# A minibinder for the arginine repressor

A tyrosine stands out in a loop near the end of the target chain, the arginine repressor of Enterobacterales, beyond helices and strands rich in aliphatic side chains. Its partner here is a 93-residue minibinder. All structures and binding effects below are computed estimates that no experiment has tested.

Target sequence: MPTTTSPLKNLVLDVDHNDAVVVIHTSPGAAQLIARLLDSLGKSQGILGTIAGDDTIFVTPVQRLYRSEAA

Starting binder: DSTITVTVEGASPDDYTIEVDSDNNVTVTLKVDGTVRVTYTDKNGKIIDVTLTFIVGLVLINVEREGRPPVFMIRKAEDDGKAVINLNRFDSD

A model of the two together, with the target as the first chain:
């Protein structure tokens, strides 16, 4: 049911991480939907698991996170 | 000298652009959720396979490297579904 541009992309506000956990901030009420989509990708796409509140998702990746400054 | 092969799934040519500059920065724009796969052979003949998954404004980047641990990154997609990665960071020594 999405159009040519998915309206769900505007719900992600910020992505940050340490070397073990990704934190995603969303619009209020959007976190659980987005986390469920990430969970559907599974371990083969790098997602070990997620926990979502109202506006925040903690993502645990399968591998340690690649440090962004190394890029 | 590197051979770069790019495959896009789930999107038409009108929905994406892919550019590689002289510093091996790959710029991917994907206007819809989908998957872009970039495969290349590094200077030592090792195959490196980079998968970018664009989903709900996120970009998940999975890198498979022959003989090395895989790499995972996740970012917020930039304007209009854009992501830039530098392939040199994955080269074998």
């Amino acid at each position: 049911m999405p159009t040519t541009t998915s309206p769900l992309k505007n719900l992600v506000l910020d992505v940050d991480h340490n070397d073990a956990v990704v934190v995603i901030h969303t619009s209020p009420g959007a976190a659980q939907l987005i986390a469920r989509l990430l969970d559907s990708l599974g371990k083969s796409q790098g997602i070990l698991g997620t926990i979502a509140g109202d506006d925040t998702i903690f993502v645990t990746p399968v591998q340690r996170l690649y440090r962004s400054e190394a890029a | 000298d590197s051979t770069i092969t790019v495959t896009v799934e789930g999107a038409s040519p009108d929905d994406y652009t892919i550019e590689v500059d002289s510093d091996n920065n790959v710029t991917v724009t994907l206007k819809v959720d989908g998957t872009v796969r970039v495969t290349y052979t590094d200077k030592n003949g090792k195959i490196i396979d980079v998968t970018l998954t664009f989903i709900v404004g996120l970009v998940l980047i999975n890198v498979e490297r022959e003989g090395r641990p895989p790499v995972f990154m996740i970012r917020k997609a930039e304007d209009d579904g854009k992501a830039v990665i530098n392939l040199n960071r994955f080269d074998s020594d």

Each step edits the template, meaning the best binder so far, which is replaced only when a step ranks higher. Edited positions always belong to the binder.

## Strand 7 and nearby loops

Q: What does I74V/K76S do to the starting design?

A: It ranks lower. V74 still touches target V22, but serine only grazes V15, where lysine lay across target V12, L13 and V15. Lysine's long hydrocarbon stem probably serves as a packing surface, though either shortening could contribute.

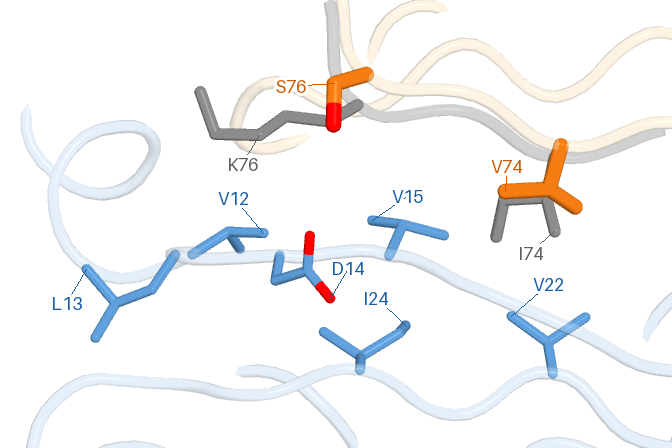
I74V/K76S near target V12, L13, V15 and V22, with old side chains gray, new ones orange and the target blue. Here and below, any dashes link polar atoms that lie close in one sampled model; the text follows the consensus of the predictions, so the two can differ.

Q: How do the aromatic loop edits V56F/G57Y fare?

A: They rank about level with the template. F56 trades target L8 for L11, I34 and L37, while Y57 takes up L8 and K9. The rings fit, but the added contact brings no predicted gain.

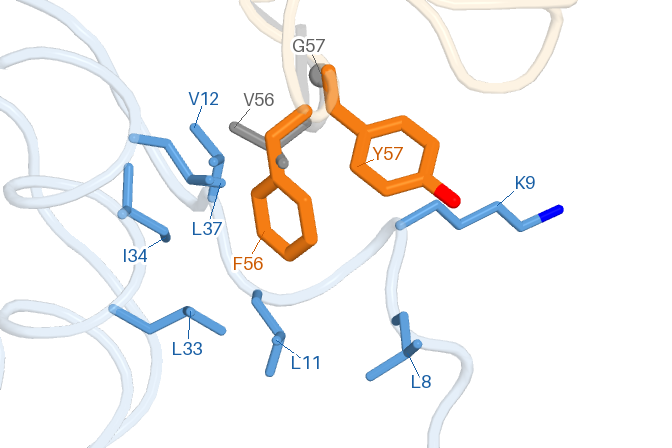
V56F/G57Y beside target L8, K9, L11, I34 and L37.

Q: What follows from K31Q/R75K?

A: The ranking hardly moves. Position 31 has no steady target contact in either form, and both basic residues at 75 merely brush target V15.

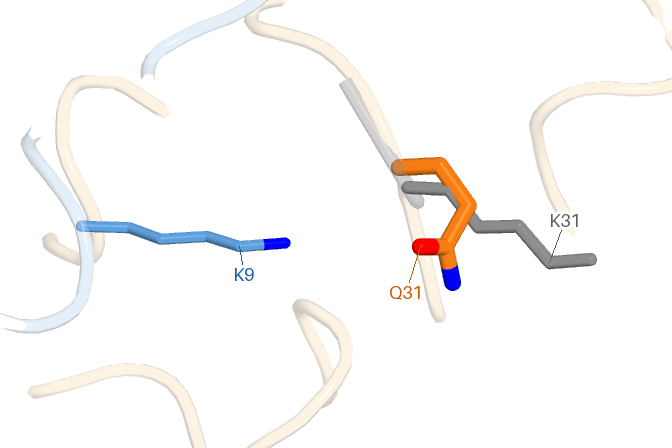
K31Q with target K9.

Q: And from M73A/R75Q?

A: The prediction is about even. Alanine gives up most of methionine's contact with target Y66, and Q75 remains peripheral. Binder F90 now meets that tyrosine and may compensate.

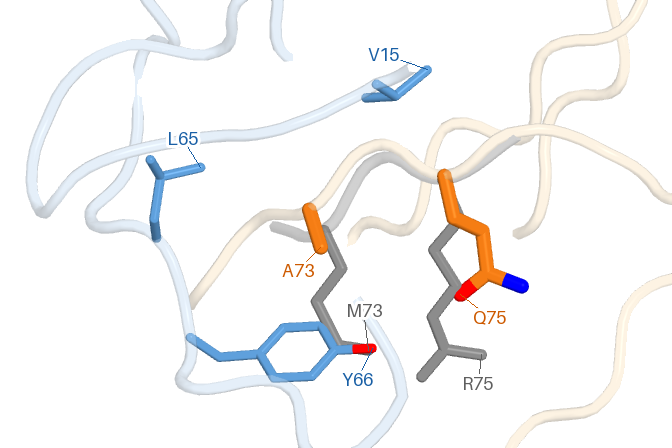
M73A/R75Q near target V15, L65 and Y66.

## The tyrosine loop and the binder's body

Q: Where does I55V/R89K place?

A: It comes out ahead in the prediction and becomes the template. Like arginine, K89 lies against target Y66, but it adds a backbone hydrogen bond to it. V55, in strand 5, largely withdraws from target L41. The new bond is a plausible cause, although neither edit is tested alone.

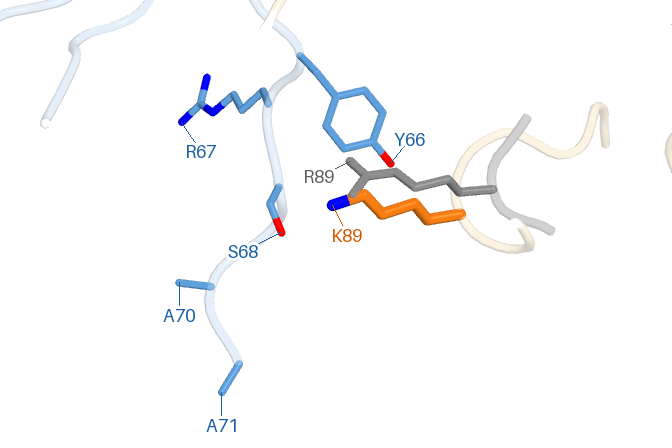
R89K beside target Y66, R67 and S68.

Q: What happens with F72M/A83Y?

A: The pair ranks higher and is carried forward. In strand 7, M72 keeps phenylalanine's contact with target G46 and its backbone hydrogen bonds to R64 and Y66, while losing P61. Y83, in strand 8, makes no steady target contact. Flexible methionine may fit more easily, but the contacts leave the gain unexplained.

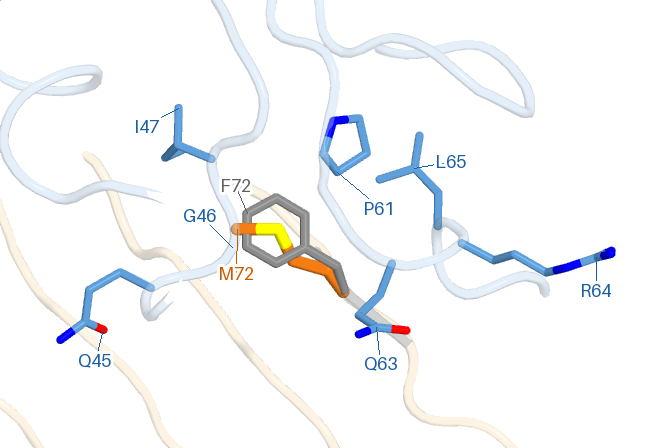
F72M among target G46, P61, R64 and L65.

Q: What is the effect of D1S/L30M?

A: This design comes out ahead in the prediction, so both edits join the template. Neither the N-terminus nor position 30, in strand 3, steadily touches the target. Any benefit is presumably indirect, perhaps through the binder's fold.

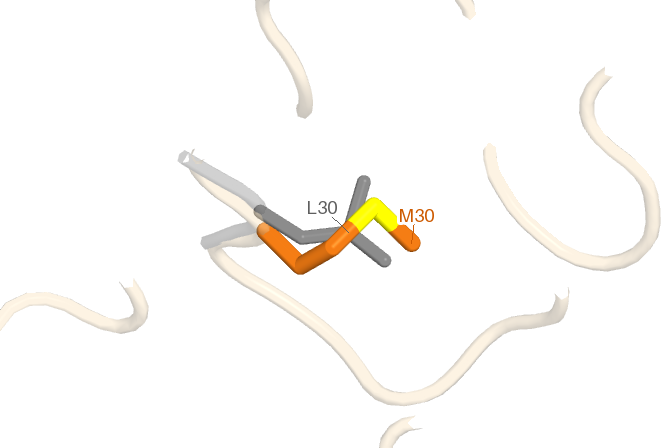
L30M, with no target residue close enough to draw.

## The hydrophobic face and its rim

Q: How does M73F/I74V compare?

A: It ranks far lower. F73 still meets target Y66, but binder K89 loses both its packing and its hydrogen bond there. V74 keeps target V15 and V22 and gains a backbone bond to H17, yet no longer reaches V59. The rigid ring may displace K89, and I74V's presence in step 1 makes the shorter side chain suspect too.

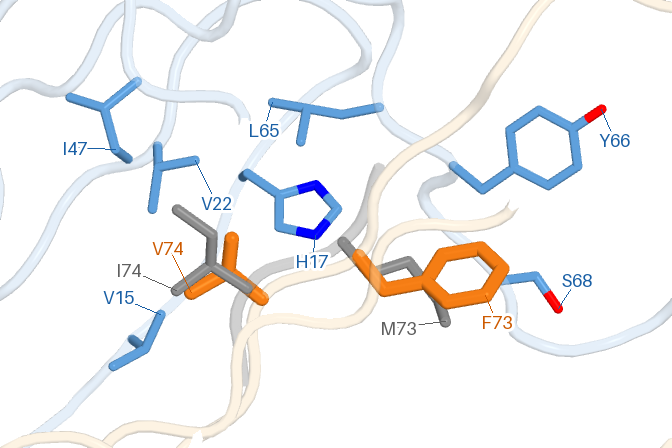
M73F/I74V near target V15, H17, V22 and Y66.

Q: What comes of V56F/K89I?

A: The result is roughly a tie. F56 adds target L38 to valine's L8 and L37, and I89 preserves both the packing and the backbone bond with target Y66. Position 89 therefore seems not to need a positive charge.

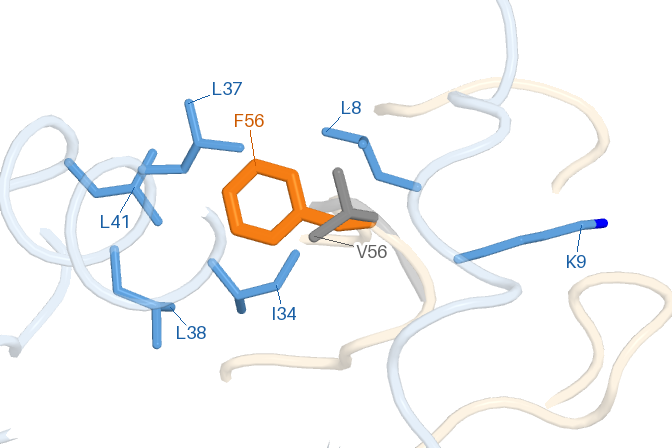
V56F against target L8, L37 and L38.

Q: Where does V55I/N62H land?

A: It falls behind in the prediction. I55 regains target L41, and H62, in strand 6, keeps asparagine's hydrogen bond to the target Q45 backbone while also packing against that residue. However, binder T53 loses its own bond to Q45, suggesting that the ring disturbs this polar rim.

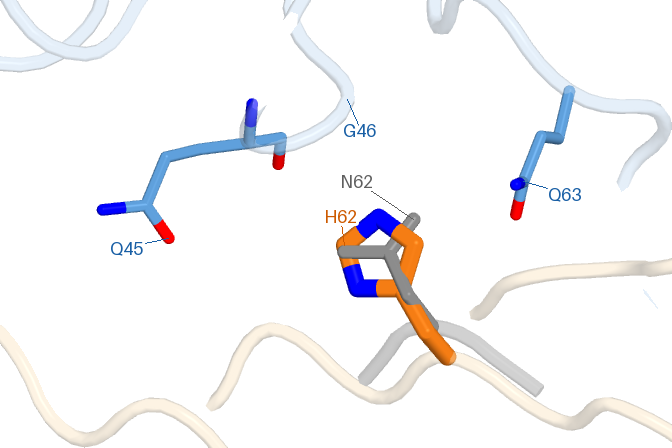
N62H beside target Q45, G46 and Q63.

Q: What about N62H/K89L?

A: This pair ranks lower. H62 again bonds to target Q45 while binder T53 lets go, which strengthens the suspicion against histidine. L89 retains the backbone bond to target Y66 but stops packing on it, a second possible cost.

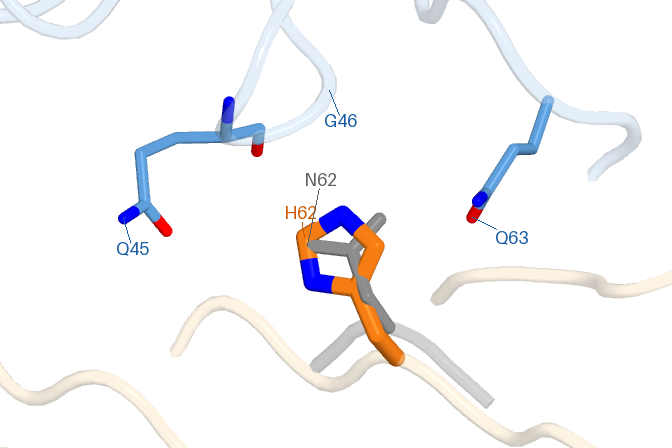
N62H with target Q45, G46 and Q63.

Q: How does the template respond to V56E/M72E?

A: The edited design comes out far behind in the prediction. E56 bonds to the backbone of target L8 but brings a charge beside L8 and L37. E72 turns to target Q63, abandoning G46 and the backbone bonds with R64 and Y66, and binder K89 loses its bond to Y66. Carboxylates are costly to strip of water, which probably makes them poor partners for these surfaces.

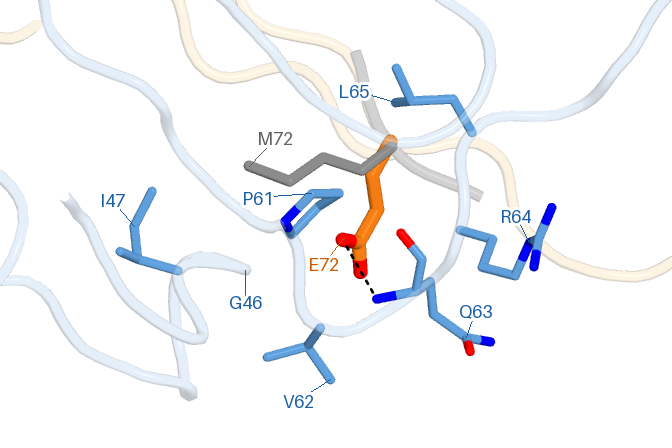
M72E near target G46, Q63, R64 and L65.

Q: What results from N62F/K76L?

A: It ranks much lower. Phenylalanine has no polar group to replace asparagine's bond to target Q45 and makes no steady target contact; binder T53's bond to Q45 also disappears. L76 keeps target V12 and swaps L13 for V15. The disrupted rim looks the likelier cause, though the edits are not separated.

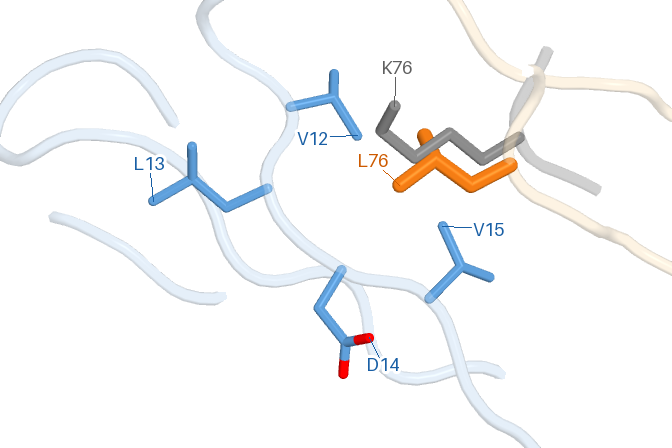
K76L beside target V12, L13 and V15.

## The edges of strand 7

Q: How does P70L/K89R perform?

A: It comes out behind in the prediction. R89 keeps lysine's contacts with target Y66 and even adds a hydrogen bond, while L70 only skims target Q63, where proline rested. Proline may also shape the loop entering strand 7, so losing it could outweigh the extra bond.

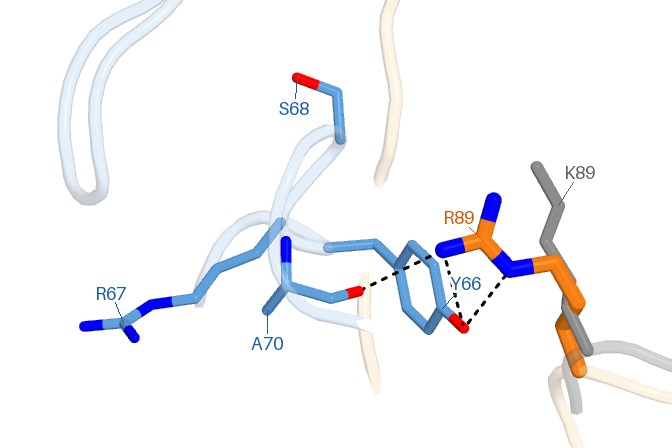
K89R beside target Y66, R67 and S68.

Q: What do the conservative edits V56I/V71L do?

A: Together they rank lower. I56 adds target I34 and L71 still touches target Y66, but binder M72 loses its backbone bonds with R64 and Y66, and binder M73 leaves the tyrosine. Since position 56 tolerates phenylalanine, leucine at 71 is the likelier source, perhaps because β-branched valine holds a strand better.

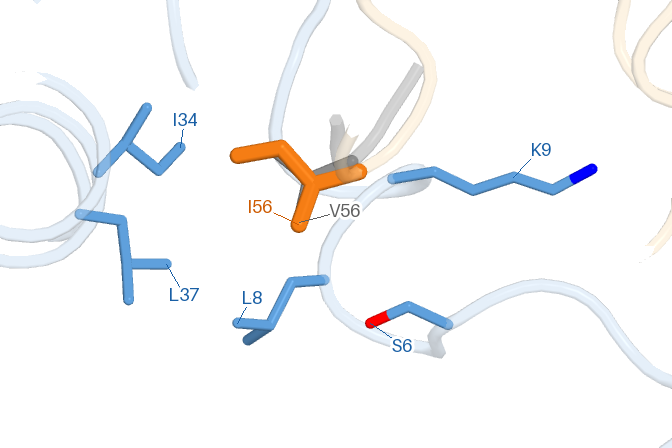
V56I near target L8, I34 and L37.

Q: How does T53M/V71A rank?

A: It ranks below the template. In strand 5, methionine replaces threonine's hydrogen bond to target Q45 with packing on L41 and Q45. A71 still reaches target Y66, though with a smaller side chain. Either the lost polar link or weaker strand preference could explain the drop.

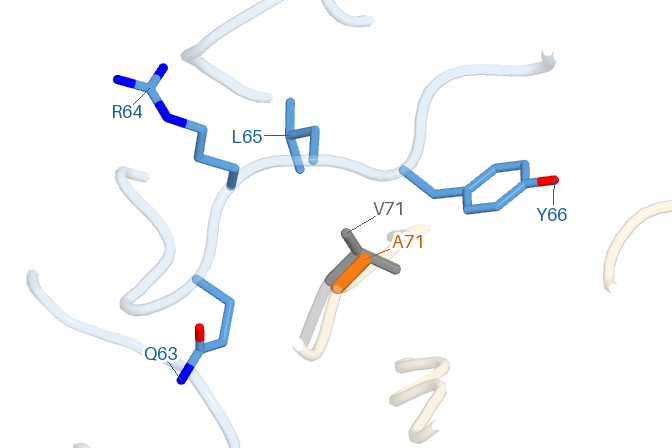
V71A beside target R64, L65 and Y66.

## Strand 6 and its neighbors

Q: What happens with L60I/M72D?

A: The design slips behind in the prediction. I60 moves from target I47 to L41. D72 still touches target G46 but, like glutamate earlier, bonds to the Q63 backbone and forfeits the bonds with R64 and Y66. Binder M73 and F90 also leave Y66, suggesting that an acid at 72 unsettles this whole edge.

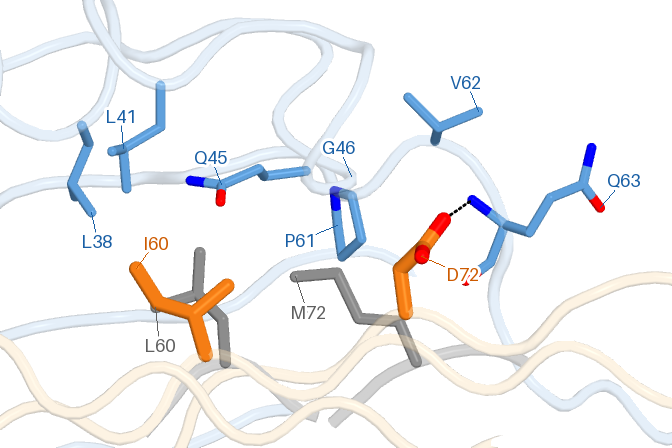
L60I/M72D near target L41, G46 and Q63.

Q: And with L58V/L60E?

A: It ranks far lower. V58 retains target V12 and L38 but falls short of I24, and E60 leaves target I47 for Q45. Binder N62's bond to Q45 is lost too. Shortening one leucine and replacing the other with an acid probably leaves the hydrophobic center poorly covered.

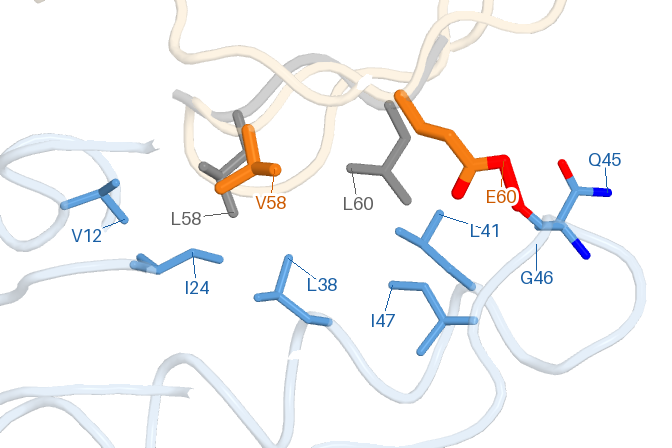
L58V/L60E among target V12, I24, L38, Q45 and I47.

## What the target wants

The best design is the template from step 7, carrying D1S/L30M/I55V/F72M/A83Y/R89K. It ranks far higher than the start, and its interface is predicted with confidence.

Final binder: SSTITVTVEGASPDDYTIEVDSDNNVTVTMKVDGTVRVTYTDKNGKIIDVTLTFVVGLVLINVEREGRPPVMMIRKAEDDGKYVINLNKFDSD

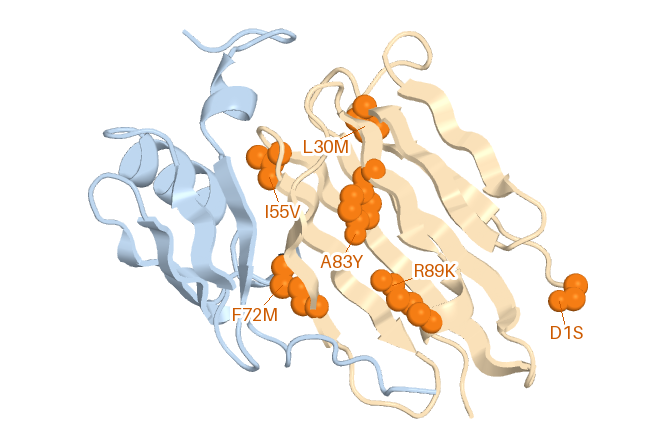
The final complex, with the target pale blue, the binder pale orange and side chains that differ from the start as orange spheres.

Because the edits come in pairs, preferences at single positions are inferences. On the hydrophobic face, the predictions favor full-length aliphatic residues: binder L58 against target V12, I24 and L38, binder L60 against I47, and binder I74 against V15, V22 and V59. Binder K76 lends its long stem to target V12 and L13, while binder position 56 accepts valine or phenylalanine near L8 and L37.

At target Q45, the predictions favor compact hydrogen-bonding partners, binder T53 and N62. Along the tyrosine loop they favor binder P70, V71 and M72, with the backbone of M72 bonded to target R64 and Y66. Lysine or isoleucine at binder position 89 can both pack on Y66 and make a backbone bond to it.

The predictions argue against acids at binder positions 56, 60 and 72, rings at 62, shorter side chains at 58 and 74, and added contacts that come at the expense of the backbone pairing.